The target is a polymerase beta nucleotidyltransferase domain-containing protein from Clostridia: MLLNNQDGKGKGIHIDEKILNELRRIFEKYAVQKVLLFGSRARGDFKKTSDVDLAIFSENITDREFSLIVDEIDEIDTPLSFDVVHFEKLKKDSLKEKILKDGVLIYERKDN

The starting design is a 78-residue minibinder: DAYYRLYKYYKSLYALERYYQRQKAAGLLTPEVREAVEEKLQYLKKKIDAAARAGGRDPELLEEIEELAEEIQDLLVQ

Computed backbone of the complex, before any changes:
Amino acid sequence: MLLNNQDGKGKGIHIDEKILNELRRIFEKYAVQKVLLFGSRARGDFKKTSDVDLAIFSENITDREFSLIVDEIDEIDTPLSFDVVHFEKLKKDSLKEKILKDGVLIYERKDN
Amino acid sequence: DAYYRLYKYYKSLYALERYYQRQKAAGLLTPEVREAVEEKLQYLKKKIDAAARAGGRDPELLEEIEELAEEIQDLLVQ
């Protein structure tokens, strides 16, 4: 029996291109360093109704700015819900490890 | 924990409801689809409420919630 994402499409960016473009447009407006897609849509074992799990990496955004990002994401024209975490603020090491293991880069700011 | 899982189900319901209202306002739905989606959204909320009363420990209800959410999405996204 195959226990990994063999029933799915493998590790990758498993979200519609329209949604991905909207996400990147939002991230570009804020001091976001990078964003990883994680969870089932990154692993490839997602269902049609699966959440879109996002980890935002930024040392410089305020809690207010993070809330604004989440609000904008939740307004994207899609039936899907989003689960958005601020990576540097996470307290659980196990979740951090899963994000780093499963995560697929969907946005990276190119500033030096 | 069971509270967090139930919270996520309600969040999914809200996302479906918000998407439905936008599609309806844009005139993108036939009357038949609108009627079906409204009925299924009511059922979805009732099932999530029932799952909350069961403390998230009724796997049949959780499966029904997932299936109903998929049915609603299929009607709306085509």
């Amino acid at each position: 029996m195959l226990l990994n994402n063999q029933d799915g499409k493998g590790k990758g960016i498993h979200i519609d291109e329209k949604i991905l473009n909207e996400l990147r447009r939002i991230f570009e407006k804020y001091a976001v360093q990078k964003v990883l897609l994680f969870g089932s849509r990154a692993r490839g074992d997602f269902k049609k109704t699966s959440d879109v799990d996002l980890a935002i990496f930024s040392e410089n955004i305020t809690d207010r700015e993070f809330s604004l990002i989440v609000d904008e994401i939740d307004e994207i024209d899609t039936p899907l819900s989003f689960d958005v975490v601020h990576f540097e603020k996470l307290k659980k090491d196990s979740l951090k490890e899963k994000i780093l293991k499963d995560g697929v880069l969907i946005y990276e700011r190119k500033d030096n | 924990d069971a509270y967090y899982r139930l919270y996520k189900y309600y969040k999914s319901l809200y996302a479906l409801e918000r998407y439905y209202q936008r599609q309806k306002a844009a005139g993108l739905l036939t009357p038949e689809v609108r009627e079906a989606v409204e009925e299924k959204l009511q059922y979805l909320k009732k099932k999530i409420d029932a799952a909350a009363r069961a403390g998230g420990r009724d796997p049949e209800l959780l499966e029904e919630i997932e299936e109903l959410a998929e049915e609603i999405q299929d009607l709306l996204v085509q």

The site centres on the target's Asp74 to Asp83, a stretch that leaves a helix, passes through a loop containing Pro79 and enters a strand. Another target loop contributes Lys48, Thr49 and Asp51. The binder meets this largely acidic surface with its first and third helices. Every structure and effect on binding here is a prediction model's presumably reasonable guess, and none has been measured. Each variant is made from, and compared with, the best design so far, called the baseline.

The first replacement is Arg22Phe, in the binder's helix 1. The arginine forms a salt bridge with the target's Asp77 and a hydrogen bond to the backbone of its Ile76. The change is predicted to be very harmful. The binder can no longer be placed reliably on the target, so there are no new contacts to inspect. A likely reason is that phenylalanine offers neither a charge nor a side-chain hydrogen bond donor.

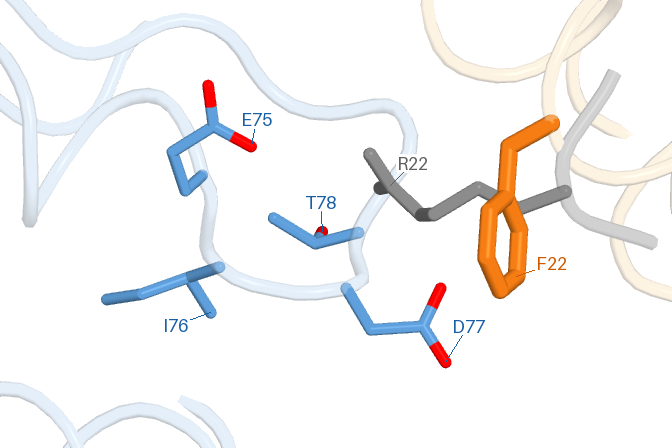
Arg22Phe, with the old side chain in gray, the new one in orange and the target's Glu75, Ile76, Asp77 and Thr78 in blue. The close-ups each come from a single predicted structure, whose polar contacts are dashed; the text counts only contacts that most of the models share.

Arg22Ile swaps the same partner of the target's Ile76 and Asp77 for a smaller, branched side chain. This too is predicted to be severely harmful, and again no dependable binding arrangement emerges. With both aromatic and aliphatic residues failing, the loss of arginine's polar interactions is the probable cause.

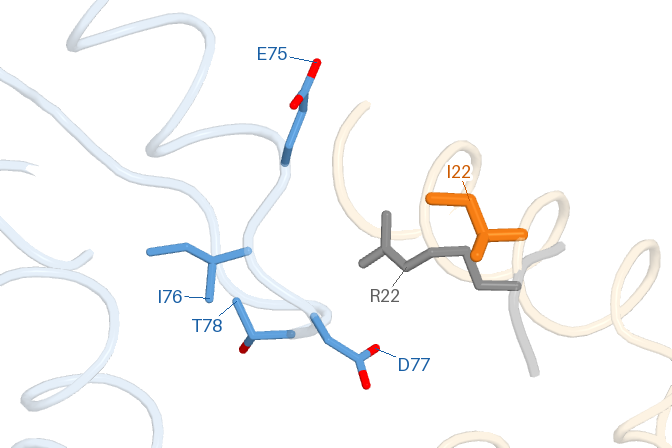
Arg22Ile beside the target's Glu75, Ile76, Asp77 and Thr78.

One helical turn earlier, Arg18Lys replaces an arginine that rests against the target's Asp74 and hydrogen bonds to its backbone. The swap is predicted to be harmless but brings no gain, so the baseline stays. Lysine keeps the backbone bond and forms a salt bridge with the target's Glu75, whose backbone now also accepts a bond from the binder's Arg22. Either long, positive side chain seems to suit this acidic spot.

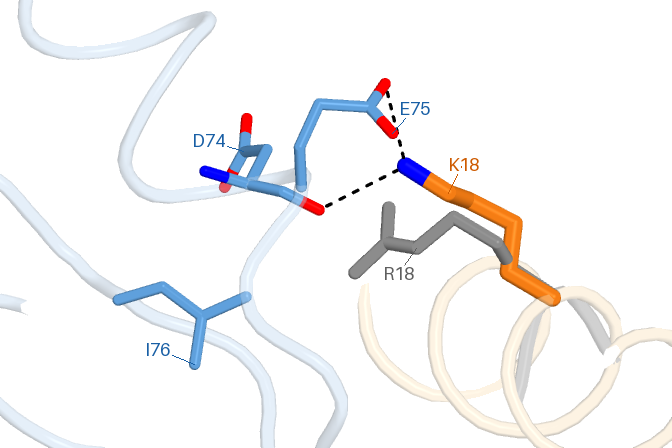
Arg18Lys with the target's Asp74, Glu75 and Ile76.

Glu71Gln removes a charge from helix 3, at a residue with no consistent contact with the target. Its predicted effect is neutral, and it is not kept. Glutamine finds no lasting partner either, which probably explains why little changes.

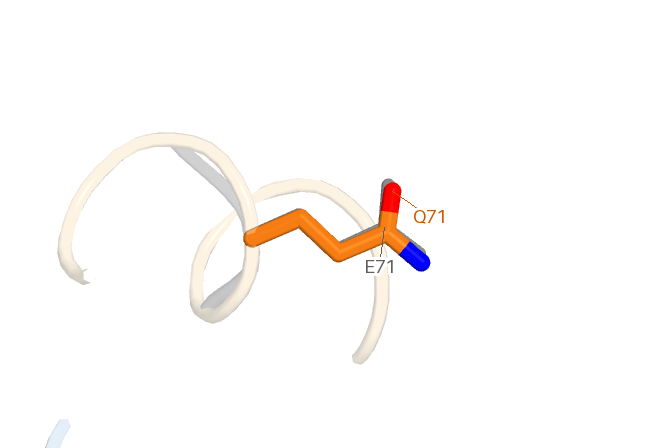
Glu71Gln, with no target residue near enough to be drawn.

Lys8Arg + Leu16Phe changes two places on helix 1. The lysine lies against the target's Asp51 and pairs with the charges of Asp51 and Asp83, while the leucine only grazes the target's Pro79. The combination is predicted to be helpful and becomes the baseline. Arg8 retains the lysine's contacts and adds a salt bridge to the target's Asp53, Phe16 sits against Pro79, and the binder's Gln73 settles onto the target's Thr49. Arginine's broad charged tip can span neighbouring carboxylates, and aromatic rings pair well with proline. Either effect could matter, but this variant cannot separate them.

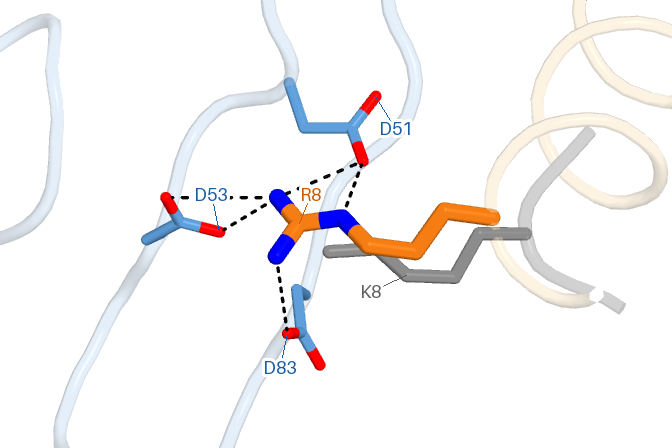
Lys8Arg among the target's Asp51, Asp53 and Asp83.

Lys11Asn shortens a helix 1 residue that hydrogen bonds to the backbone of the target's Phe82. The replacement is predicted to be harmless, and the baseline is unchanged. Asparagine loses the bond and merely brushes the target's Ser81, suggesting that the lysine's bond is worth little on balance.

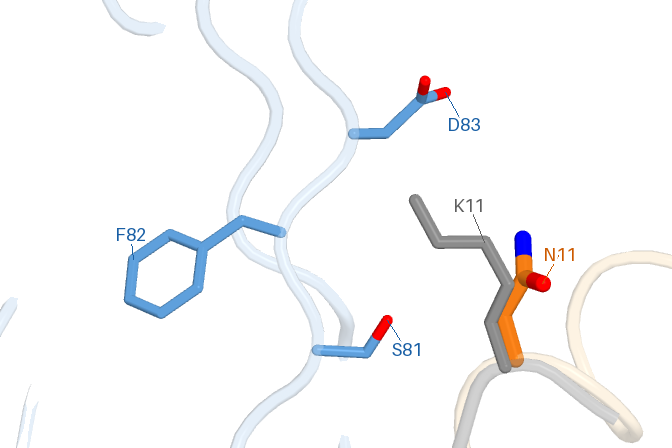
Lys11Asn near the target's Ser81, Phe82 and Asp83.

On helix 3, Gln73Phe replaces a glutamine that hydrogen bonds to the backbone of the target's Lys48 and leans on its Thr49 and Pro79. This is predicted to be helpful, and it joins the baseline. The ring gives up the hydrogen bond but nestles against the target's Lys48, Thr49, Pro79 and Leu80. Broad nonpolar contact across both loops plausibly outweighs the lost bond.

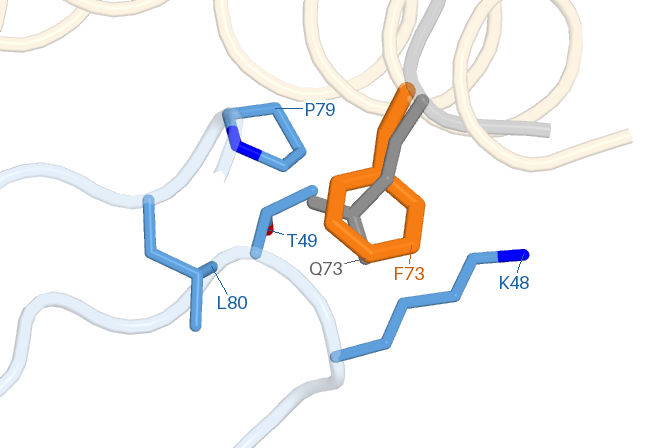
Gln73Phe with the target's Lys48, Thr49, Pro79 and Leu80.

Near the start of helix 1, Tyr4Arg replaces a tyrosine that hydrogen bonds to the target's Asp83. The prediction is that it is harmless, with no advantage to carry forward. The arginine loses that bond and ends up near the target's Lys92, another positive charge. Elsewhere, the binder's Arg18 gains packing against the target's Asp74, while its Arg8 loses packing against the target's Asp51. These shifts may be minor or may offset one another.

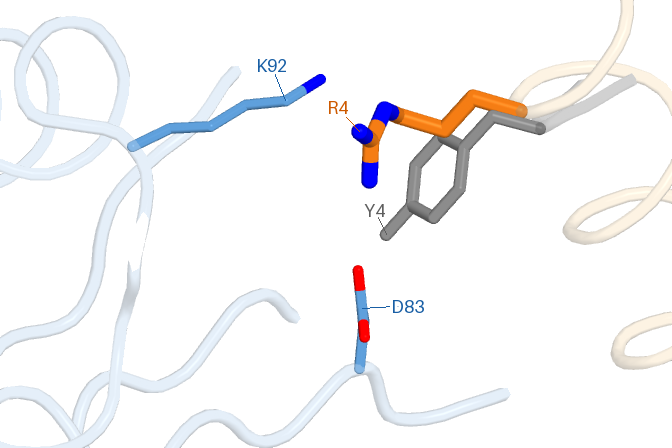
Tyr4Arg with the target's Asp83 and Lys92.

Phe73Glu puts an acid in place of the ring that contacts the target's Lys48, Thr49, Pro79 and Leu80. It is predicted to be very harmful, so phenylalanine stays. Glutamate still reaches Lys48 and Thr49 but lets go of Pro79 and Leu80. That nonpolar patch is probably a poor setting for a carboxylate, which prefers to stay surrounded by water.

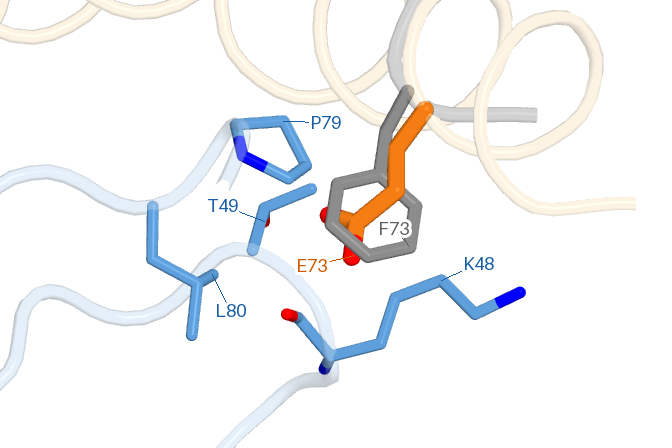
Phe73Glu beside the target's Lys48, Thr49, Pro79 and Leu80.

Next door on the binder, Asp74Leu replaces an aspartate that forms a salt bridge with the target's Lys48. The variant is predicted to be harmful and is set aside. Leucine makes no persistent contact with the target, so the binder appears to give up a useful charge pair and get nothing back.

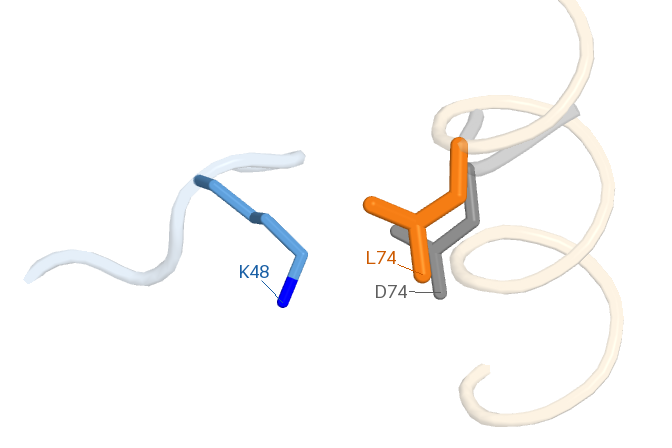
The binder's Asp74Leu with the target's Lys48.

Glu70Gly removes a helix 3 side chain that lies along the same target Lys48. This one is predicted to be harmless, though it is not adopted. Glycine has only glancing contact with the target's Lys48 and Thr49, so the glutamate's packing seems dispensable.

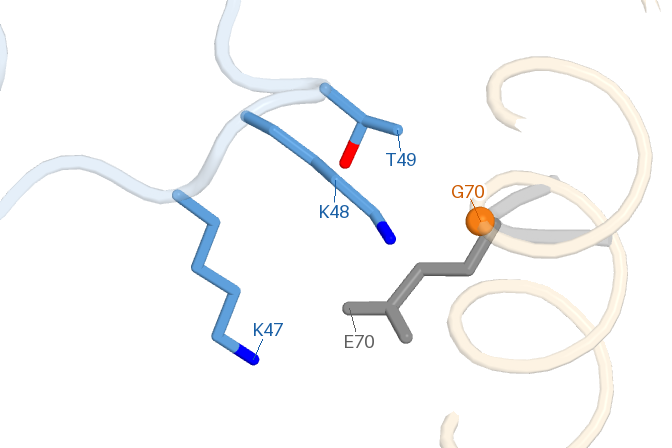
Glu70Gly near the target's Lys47, Lys48 and Thr49.

Phe73Ala leaves a methyl group where the ring meets the target's Lys48, Thr49, Pro79 and Leu80. The result is predicted to be strongly harmful, and the baseline holds. Alanine only skims Lys48 and Thr49. The binder's Glu70 also comes away from Lys48, and its Arg22 loses the bond to the target's Ile76 backbone. Since alanine adds no charge, the missing bulk is the likely problem, and the ring may help seat the wider interface.

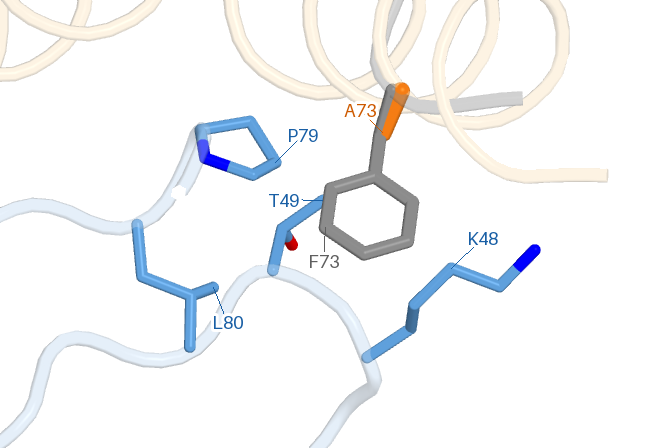
Phe73Ala with the target's Lys48, Thr49, Pro79 and Leu80.

Tyr4Met exchanges the tyrosine bonded to the target's Asp83 for a flexible, nonpolar residue. Predicted binding is essentially unchanged, and tyrosine remains. Methionine has no regular contact with the target. Together with the arginine variant, this suggests that the hydrogen bond from position 4 is optional.

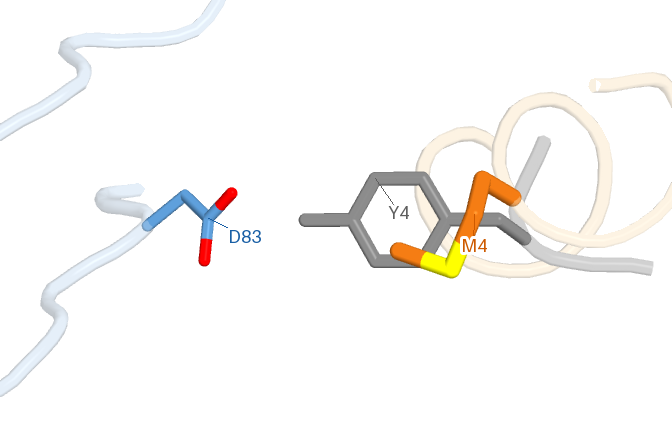
Tyr4Met near the target's Asp83.

At the end of helix 3, Val77Leu enlarges a residue resting on the target's Pro79. It is predicted to be harmless, leaving the baseline as it is. Leucine rests on the same proline, so the extra carbon apparently adds little.

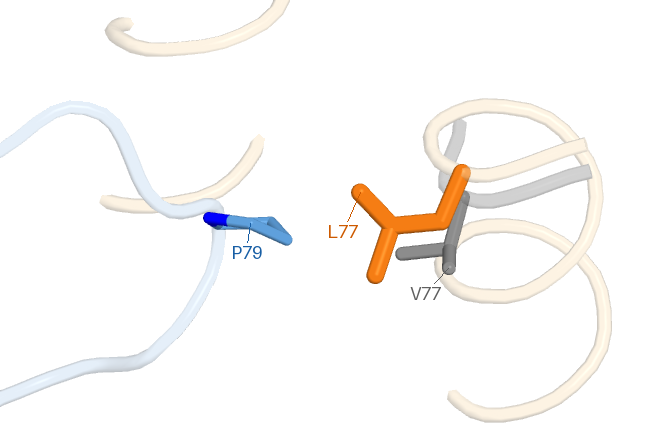
Val77Leu beside the target's Pro79.

Lys11Gln returns to the lysine that bonds to the backbone of the target's Phe82. The replacement is predicted to be helpful and enters the baseline. Glutamine itself makes only faint contact with the target's Ser81, but its neighbours rearrange. The binder's Arg8 takes over the bond to the Phe82 backbone and presses against the target's Asp83, giving up its packing on Asp51 and its salt bridge to Asp53. The binder's Arg18 also closes in on the target's Asp74. Removing the lysine may make room for Arg8, yet asparagine removes it too and brings no gain. The contacts at position 11 do not explain that difference.

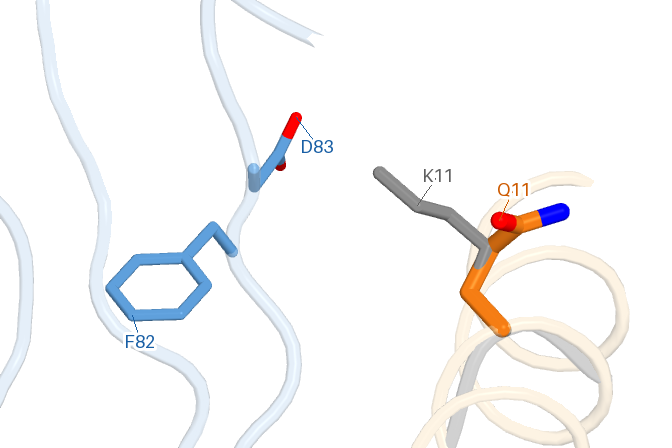
Lys11Gln with the target's Phe82 and Asp83.

Ser12Leu + Gln23His alters a helix 1 serine that hydrogen bonds to the target's Ser81 and a glutamine, further along, that just reaches the target's Asp77. The pair is predicted to be harmless overall and is not retained. Leu12 lightly touches the target's Thr49, Pro79 and Ser81, and His23 hydrogen bonds to Asp77. The binder's Arg22 gains packing against Asp77 but loses its bond to the target's Ile76 backbone. The gains and losses may roughly cancel.

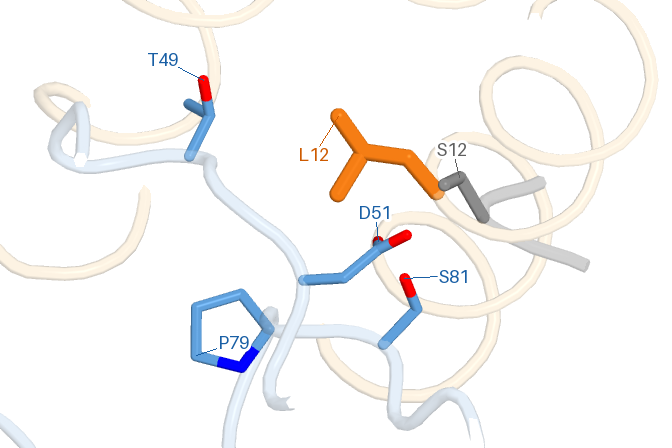
Ser12Leu among the target's Thr49, Asp51, Pro79 and Ser81.

Arg8Ser + Ala15Tyr shrinks one helix 1 side chain and enlarges another. The arginine forms salt bridges with the target's Asp51 and Asp83 and hydrogen bonds to its Ser81 and Phe82 backbone, while the alanine sits against Ser81. Together the replacements are predicted to be very harmful, and both are dropped. Ser8 scarcely reaches Asp51, while Tyr15 stays against Ser81 and hydrogen bonds to the target's Asp74. The binder's Tyr4 loses its bond to Asp83, and its Arg22 trades the target's Ile76 and Asp77 for a salt bridge with Glu75. Losing the Arg8 network is a plausible cause, but the bulky tyrosine could also be shifting the helix.

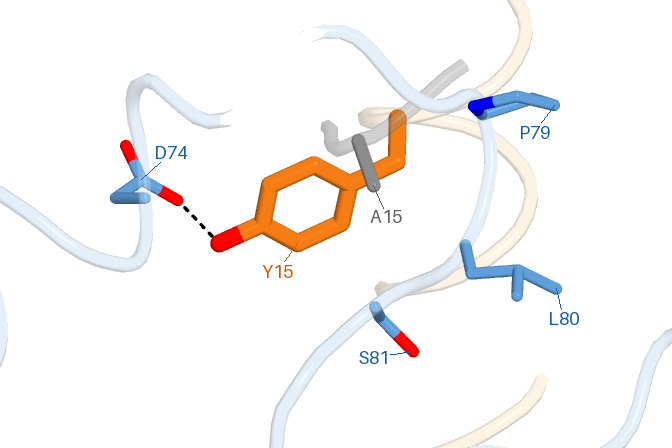
Ala15Tyr with the target's Asp74, Pro79, Leu80 and Ser81.

The best design overall carries Lys8Arg + Lys11Gln + Leu16Phe + Gln73Phe. It is predicted to be a large improvement on the start, and its interface is modelled with confidence.

Its sequence is: DAYYRLYRYYQSLYAFERYYQRQKAAGLLTPEVREAVEEKLQYLKKKIDAAARAGGRDPELLEEIEELAEEIFDLLVQ

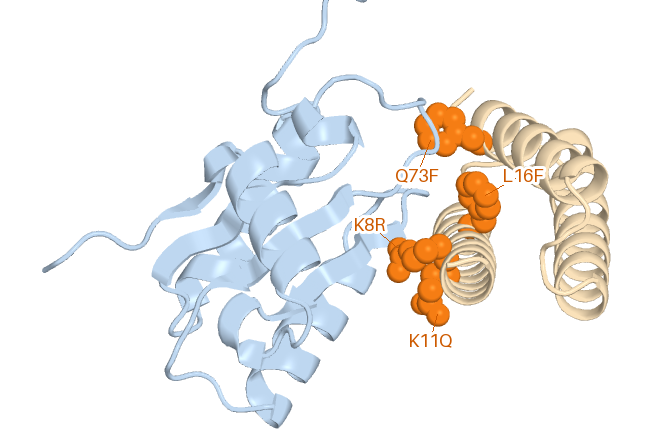
The whole final complex, with the target in pale blue, the binder in pale orange and the side chains that differ from the start as orange spheres.

Against this target, the predictions favor a nonpolar centre flanked by well-placed charges. The centre forms around the target's Pro79, which the binder covers with Phe16, Tyr19, Phe73 and Val77. The evidence is clearest at position 73, where an aromatic ring does better than glutamine and far better than glutamate or alanine. Position 77 accepts valine or leucine.

Along helix 1, the predictions favor long, positive side chains that reach both the target's acids and its backbone: arginine at 22, arginine or lysine at 18, and arginine at 8, whose benefit is seen only together with Phe16. More positive charge is not always better, since neutral glutamine is preferred at 11. On helix 3, the binder's Asp74 supplies the negative partner for the target's Lys48. Binder positions 4, 70 and 71 tolerate the replacements tried. The changes to avoid are hydrophobic residues in place of the binder's salt bridges at 22 and 74, a small or acidic residue at 73, and serine at 8 combined with tyrosine at 15.